Interviewer: What is the target, and where does the binder sit?

Designer: It is a PTS EIIA type-1 domain-containing protein from Bacillota, possibly just one domain of it. The site spans strands, loops and short helices, mixing hydrophobic patches with charged side chains. All structures and binding effects here are computed, not measured.

Interviewer: The target's sequence is MLGFGKRKSVSPGNIAAVVSGQIIPIEKVKDEAFAKKMMGDGVAIVPSDDYIVSPCDGTVSMLYPTLHAFAVTSEDGMDILIHIGIDTVKLKGKGFRSFVKQGQKVHVGERIIRVDSYDMKNKGIDLTTMILFPSADKKIAVKKEGYADQGKTIVASYSV

The starting design, a 63-residue minibinder, is KVKVTKDNLKDLVPFLVNRAKRHGIDAERFLEKVEEKYKELGGKDDQKVIIFAKEELEKAMSQ

Co-folded model of the target and the binder:
Amino acid sequence: MLGFGKRKSVSPGNIAAVVSGQIIPIEKVKDEAFAKKMMGDGVAIVPSDDYIVSPCDGTVSMLYPTLHAFAVTSEDGMDILIHIGIDTVKLKGKGFRSFVKQGQKVHVGERIIRVDSYDMKNKGIDLTTMILFPSADKKIAVKKEGYADQGKTIVASYSV
Amino acid sequence: KVKVTKDNLKDLVPFLVNRAKRHGIDAERFLEKVEEKYKELGGKDDQKVIIFAKEELEKAMSQ
């Protein structure tokens, strides 16, 4: 008898939450560069989980050496930048752990980064996580509120 | 060698450099242009530098 585990499946052009938590509009992020969309359109999540997952099927096109951010390029060619927290580049990798290498193929919901949120929150670090489209040449529809389940809730979409 | 800063314009510069490389664009030359713009504005107008950087890469990619 063959057992089937749950499989996460997301249609092209649909972008899943990278972390479970409360969705907020990018305009409400407490950093003007993100809030004014200088980094591109996007959506933010106030996280309730320590694992950051891939938002789509694609390739980890960039893994920042400090592990506070990474990019996934979707199979349809969209660059999606995931930025974990505010000013977290200054942590220089402390409290981040990668499960992937740059260039690795990933599926939606696959674990990419683990965040040691307990220590970071005790130090007053804002872990609001942004899903950004800095190179988009088309309109991105974004979700602005509600609770997201990582790898499942669609928080952004665009035409393929 | 080339250094744009304020945490590399909120982490966007490394992303754009990586994108340039993936598309066969001379990333060193691109970064030099962004650094020149940053110095031209006295390191004081991050938004204009970011807009410039995005536009420069778009132009190079449309060649």

What does the mutation N18D do?

Designer: The binder's Asn18, in helix 1, hydrogen-bonds to the backbone of target Ser61 and rests against Met62. The variant comes out far behind in the prediction. Asp18 keeps Met62 but loses the bond, probably because it cannot donate hydrogen. Binder Lys10 also loses its salt bridges to target Asp31 and Asp87.

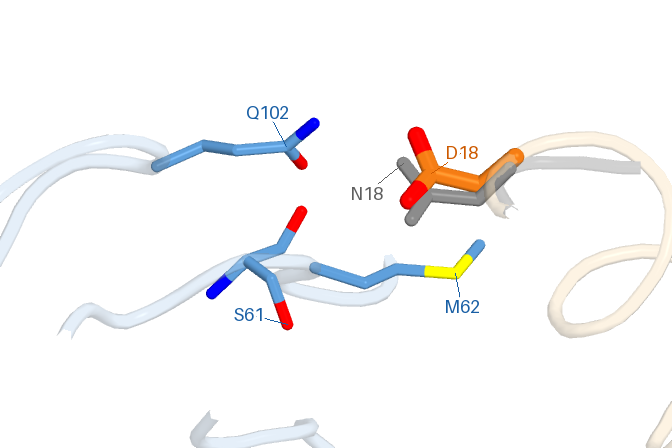
N18D near target Ser61 and Met62, with the old side chain gray, the new one orange and target residues blue. Here and below, any dashes link polar atoms that lie close in one sampled model; the description keeps to bonds found in a majority of the models.

Interviewer: What about R19N, next door?

Designer: Arg19 forms a salt bridge with target Asp79 and a hydrogen bond with Ser135. Computed binding goes down sharply. Asn19 hydrogen-bonds to Asp79 but leaves Ser135, suggesting that a short, neutral group cannot replace arginine's charge and reach.

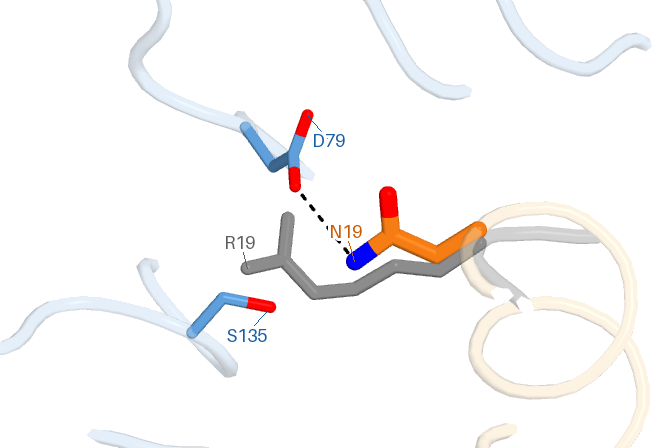
R19N beside target Asp79 and Ser135.

Interviewer: And D7W?

Designer: Asp7, in helix 1, touches target Val89 and pairs with Lys90, though it lies near the like-charged Asp87. The variant is a much poorer predicted binder. It has no reliable placement, so its contacts are unknown; added bulk and the missing charge are plausible causes.

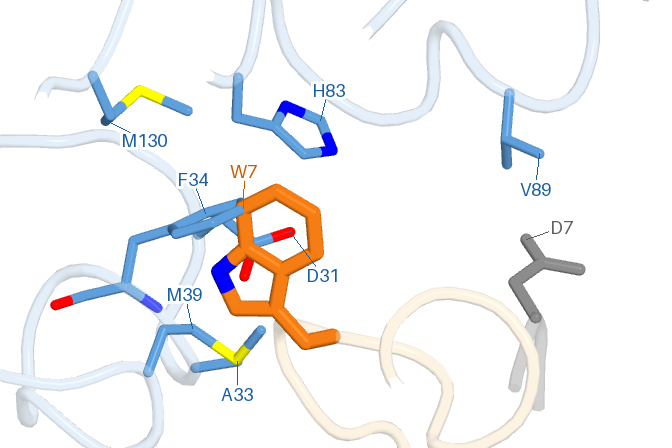
D7W laid onto the earlier design's pose, near target Asp31, His83 and Val89.

Interviewer: How does Q47E fare?

Designer: Gln47, in helix 3, lies against target Met38. The mutation is predicted to improve binding, so it enters the baseline, the best design so far. Glu47 keeps that contact, and binder Leu12 now reaches target Pro134. The negative charge may help, though no new salt bridge explains the gain.

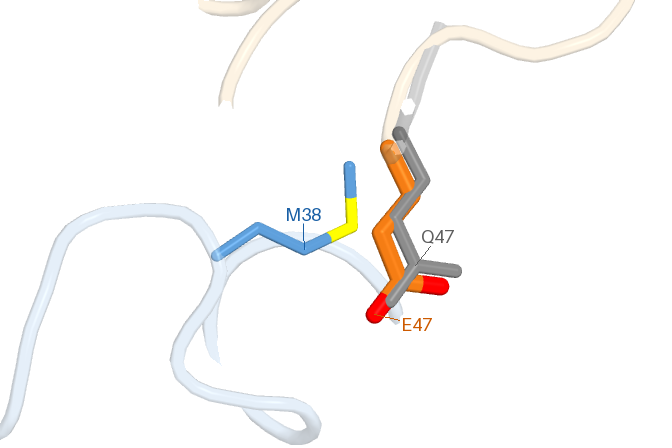
Q47E beside target Met38.

Interviewer: What if E47K reverses that charge?

Designer: Glu47 contacts only target Met38. With lysine, the variant is inferior by the score. Lys47 merely grazes the methionine, and a positive charge may be less welcome here.

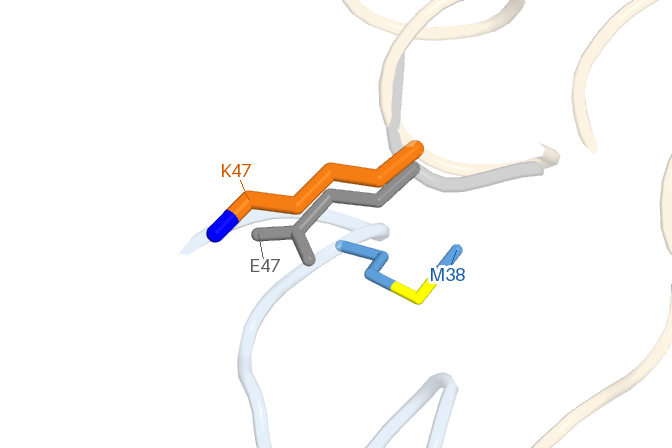
E47K beside target Met38.

Interviewer: What happens with R19I?

Designer: It replaces the arginine that engages target Asp79 and Ser135, and comes out behind in the prediction. Ile19 touches Asp79 but offers no charge or side-chain hydrogen bond. As with asparagine, losing the salt bridge and Ser135 is the likely cost.

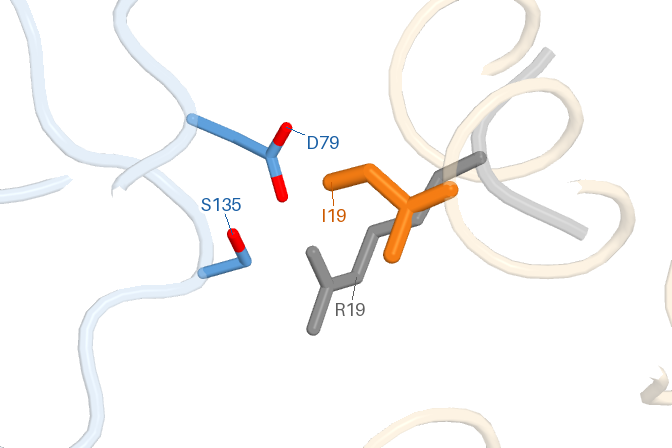
R19I near target Asp79 and Ser135.

Interviewer: And P14D?

Designer: Pro14, within helix 1, leans on target Tyr64. Computed binding goes up, and the baseline becomes P14D/Q47E. Asp14 only brushes target Met62 and Tyr64. Elsewhere, binder Asn8 gains a hydrogen bond to Asp31 and contact with Ala33, and binder Arg22 bonds to Thr73, while Lys10 lets go of Asp31, Ala33 and Met39. Swapping a rigid proline for a small polar residue may let the helix settle differently.

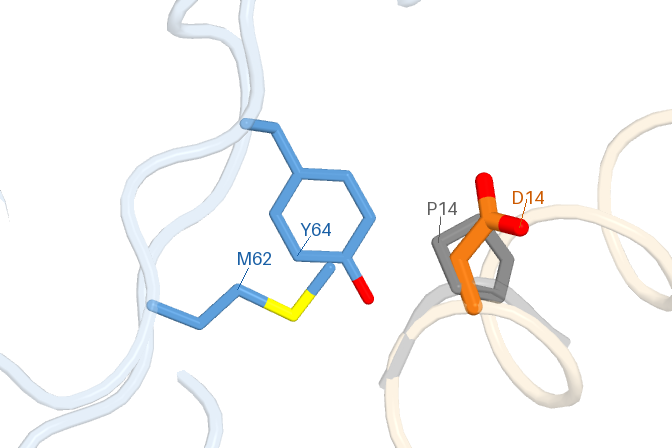
P14D beside target Met62 and Tyr64.

Interviewer: What does I50L do?

Designer: Ile50, in helix 3, nestles against target Met38. Leucine is predicted to impair binding severely. It still meets Met38, but helix 1 contacts shift: Leu12 gains target Phe34 and Phe15 gains Met39 and Met62, while Asp7 leaves Val89, Asn8 leaves Ala33 and Asp11 stops lying against Tyr64. Isoleucine's shape may help position the helices.

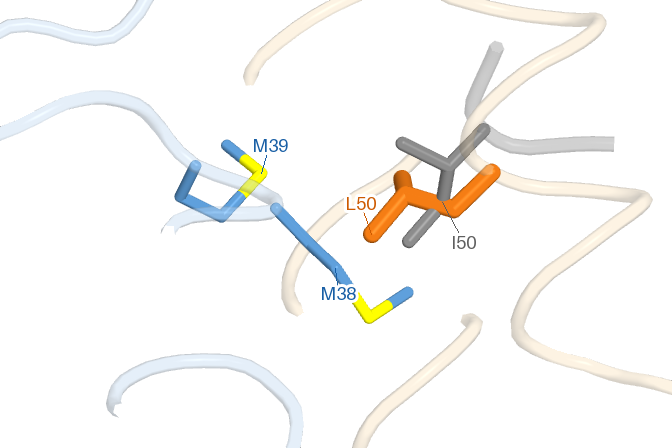
I50L near target Met38 and Met39.

Interviewer: How about D14I?

Designer: Asp14 makes only glancing contact with target Met62 and Tyr64. The variant is far inferior by the score. Ile14 presses against both, but binder Arg22 loses its bond to target Thr73. A bulky, branched side chain may displace the helix, so simply lacking proline seems insufficient.

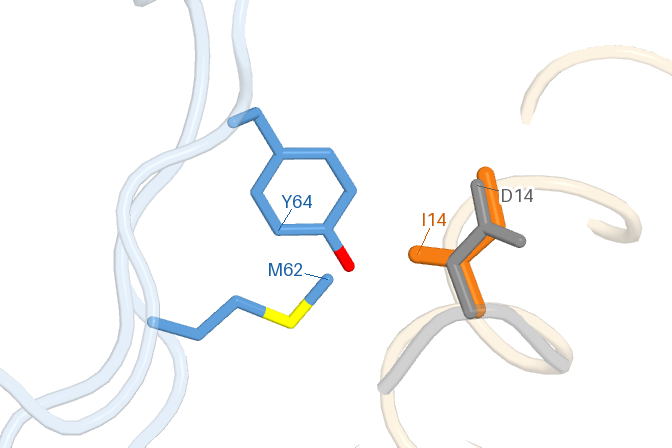
D14I beside target Met62 and Tyr64.

Interviewer: And D11W?

Designer: Asp11, in helix 1, hydrogen-bonds to target His68 and His83, and through a backbone interaction to Tyr64. Computed binding falls steeply. Trp11 spreads across target Phe34, Met39, Tyr64, His68, Leu81 and His83, yet its only hydrogen bond is to His83. Extra surface apparently cannot replace a small acid's fit to the histidines.

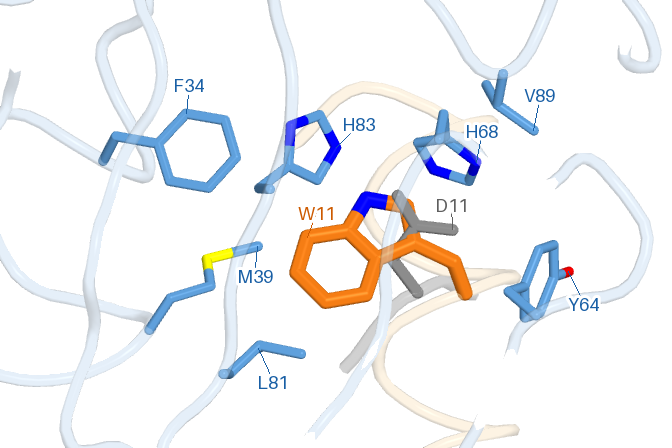
D11W among target Phe34, Met39, Tyr64, His68, Leu81 and His83.

Interviewer: What comes of N18V?

Designer: Asn18 links to the backbone of target Ser61 and touches Met62. Valine makes a much poorer predicted binder. Like aspartate, it retains Met62 without the bond, which points to a need for a donor. Binder Phe15 also loses target Leu81, and Arg22 loses Thr73.

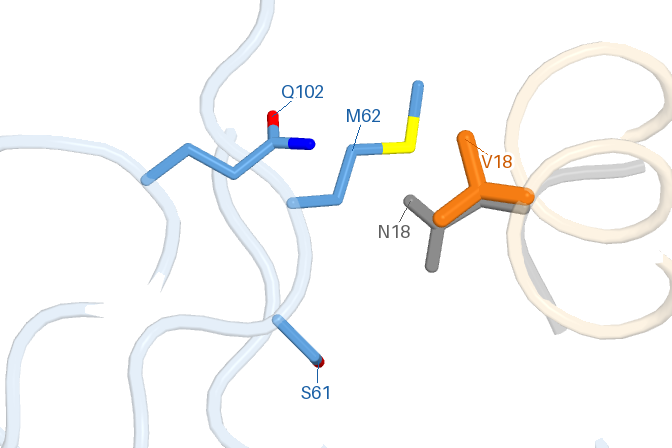
N18V near target Ser61 and Met62.

Interviewer: And N8S?

Designer: Asn8, in helix 1, hydrogen-bonds to target Asp31 and touches Ala33. The variant comes out behind in the prediction. Ser8 keeps only Asp31, and binder Phe15 trades target Leu81 for Met62 while Arg22 loses Thr73. Reaching Asp31 with a shorter side chain may tug the helix out of position.

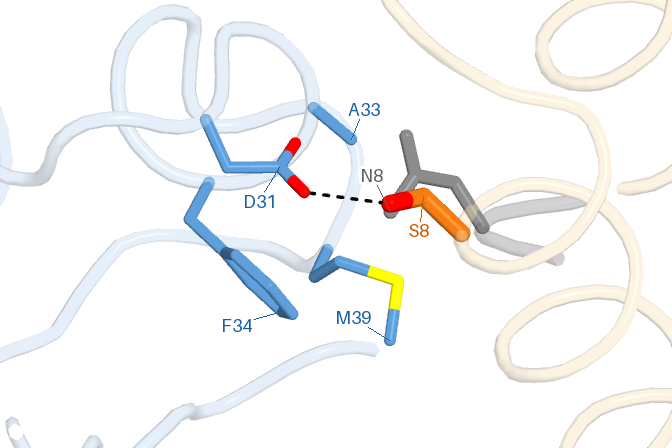
N8S near target Asp31 and Ala33.

Interviewer: What does K1I do at the binder's N-terminus?

Designer: Lys1, in the opening loop, just skims target Glu32. The mutation is predicted to impair binding. Ile1 finds no lasting partner, and binder Phe15 loses target Leu81. A loose attraction between lysine and glutamate may have helped, but the contacts say little.

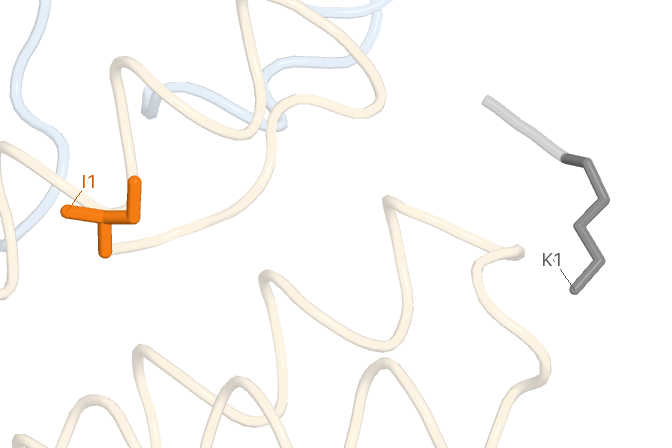
K1I, with the old binder laid onto the new pose and no target residue close enough to draw.

Interviewer: How does E47K fare on the present baseline?

Designer: Glu47 still sits against target Met38. Computed binding goes down again. This time Lys47 keeps the contact, so charge is a likelier explanation than packing.

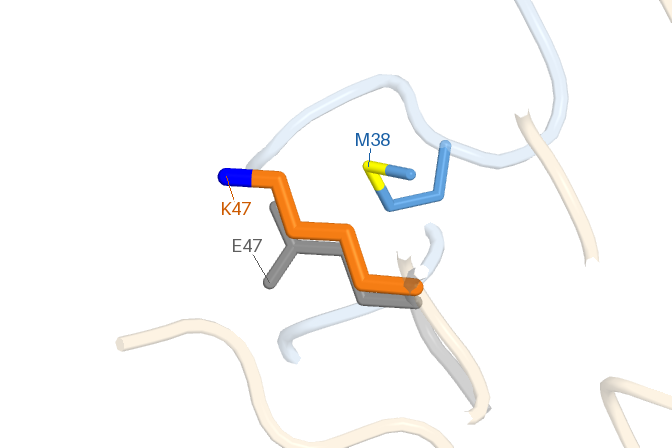
E47K next to target Met38.

Interviewer: And K3L?

Designer: Lys3, in the opening loop, lies along target Glu32, with a backbone hydrogen bond between them. The variant is inferior by the score. Leu3 holds no persistent contact, and binder Arg19 loses its bond to target Ser135. Lysine's charge probably helps keep the loop near Glu32.

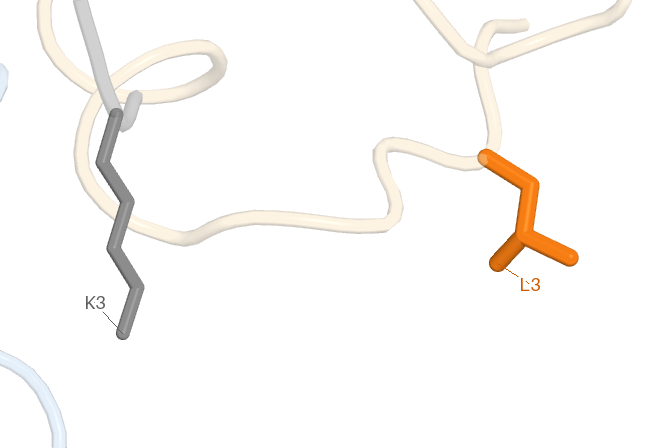
K3L, with the old binder laid onto the new pose and no target residue near enough to show.

Interviewer: What about F15P?

Designer: Phe15, in helix 1, covers target Ala71, Asp79, Leu81 and Pro134. The variant comes out far behind in the prediction, with no dependable binding position. Proline removes the aromatic ring and can distort a helix, and either could be responsible.

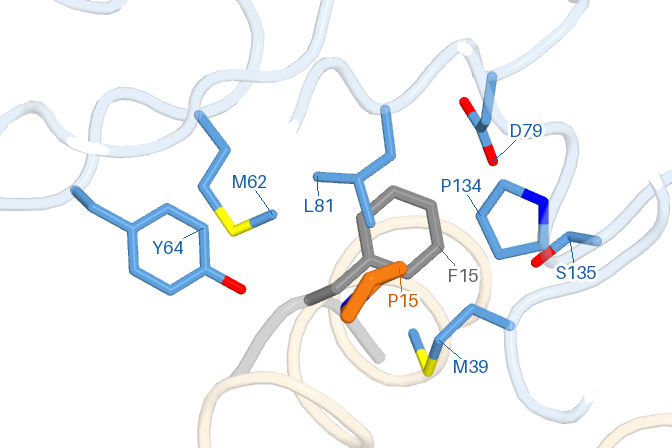
F15P near target Asp79, Leu81 and Pro134.

Interviewer: What happens with N8Q?

Designer: Asn8 bonds to target Asp31 and contacts Ala33. Glutamine gives a better predicted binder, making the baseline N8Q/P14D/Q47E. Gln8 keeps only the Asp31 bond, while binder Asp11 and Arg19 lose their hydrogen bonds to target His83 and Ser135, respectively. Those contacts don't explain the gain. Given the serine result, a longer side chain may reach Asp31 more comfortably.

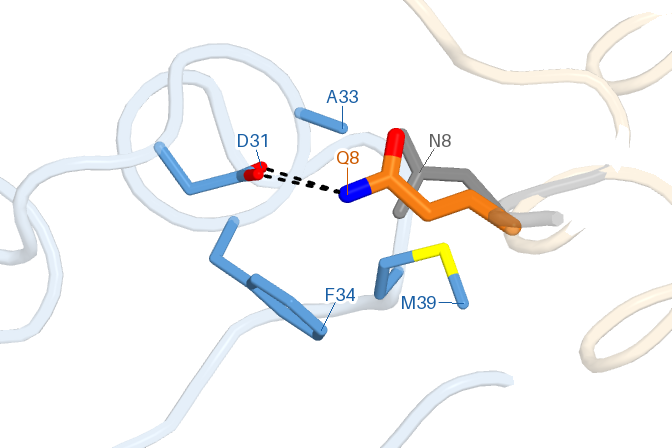
N8Q near target Asp31 and Ala33.

Interviewer: And R22Q?

Designer: Arg22, in helix 1, touches target Ser61, hydrogen-bonds to Thr73 and forms a salt bridge with Asp79. The mutation is predicted to impair binding greatly. Gln22 retains only Ser61. Binder Asp11 regains its bond to target His83, but Asn18 loses its bond to Ser61 and Asp7 its bridge to Lys90. Arginine probably anchors this end of the helix.

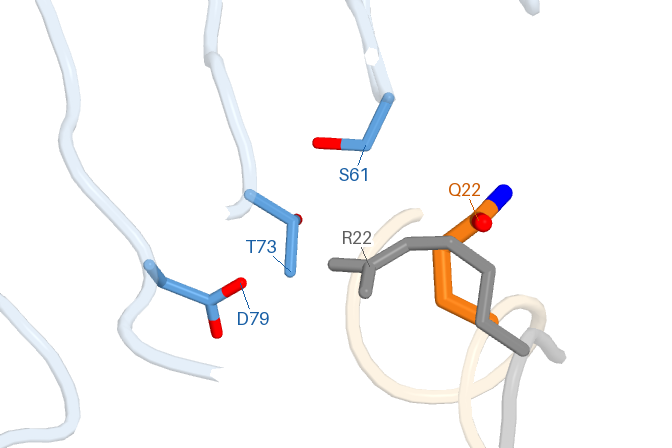
R22Q near target Ser61, Thr73 and Asp79.

Interviewer: What does V2N do?

Designer: Val2, in the opening loop, tucks against target Glu32, Lys36 and Met38. Computed binding goes down. Asn2 keeps no regular contact, and binder Lys3 loses its backbone bond to Glu32. A hydrophobic side chain seems to hold the loop in place.

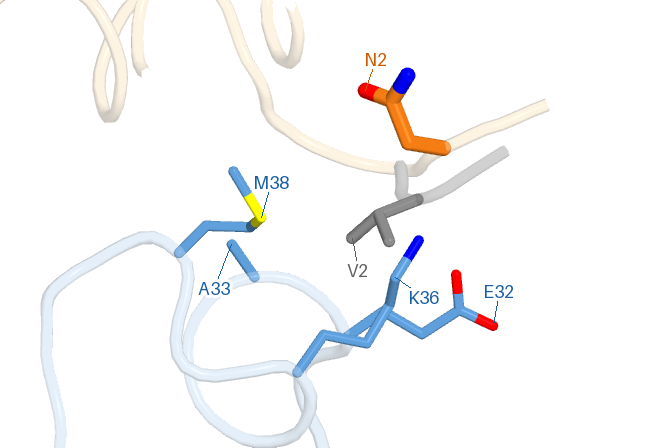
V2N near target Glu32, Lys36 and Met38.

Interviewer: Which design is best overall?

Designer: N8Q/P14D/Q47E, which comes out far ahead of the start in the prediction and has a confidently modelled interface. Its sequence is KVKVTKDQLKDLVDFLVNRAKRHGIDAERFLEKVEEKYKELGGKDDEKVIIFAKEELEKAMSQ

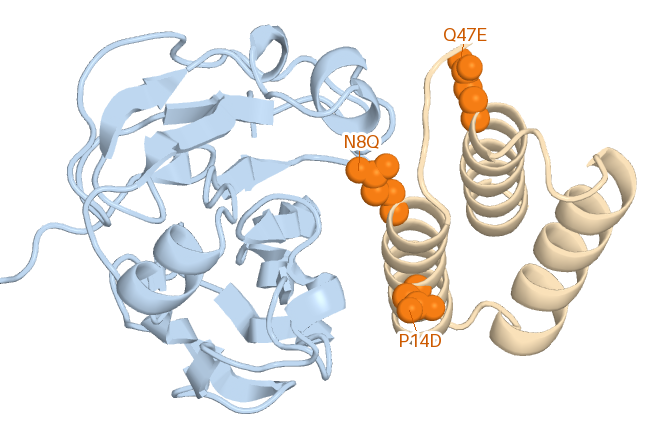
The final complex, with the target pale blue, the binder pale orange and the side chains that differ from the start as orange spheres.

Interviewer: So what does this target want from a binder?

Designer: The predictions favor an interface carried by helix 1. Its Arg19 and Arg22 supply long, positive side chains for target Asp79, and Asn18 offers a donor to the Ser61 backbone. Binder Phe15 covers the patch around target Ala71, Leu81 and Pro134. Small acids suit binder positions 7 and 11, facing target Lys90 and His68, respectively. Glutamine is preferred at position 8, opposite Asp31, and aspartate at 14, where contact is light.

Around target Met38, they favor the binder's hydrophobic Val2 and Ile50, with glutamate at 47. Lysines at binder positions 1 and 3 suit the neighborhood of target Glu32.

They argue against tryptophan at binder positions 7 or 11, proline at 15, lysine at 47, leucine at 50 and neutral replacements for either interface arginine. Extra hydrophobic contact is no guarantee either: Trp11 and Ile14 both touch more of the target, yet give much poorer predicted binders.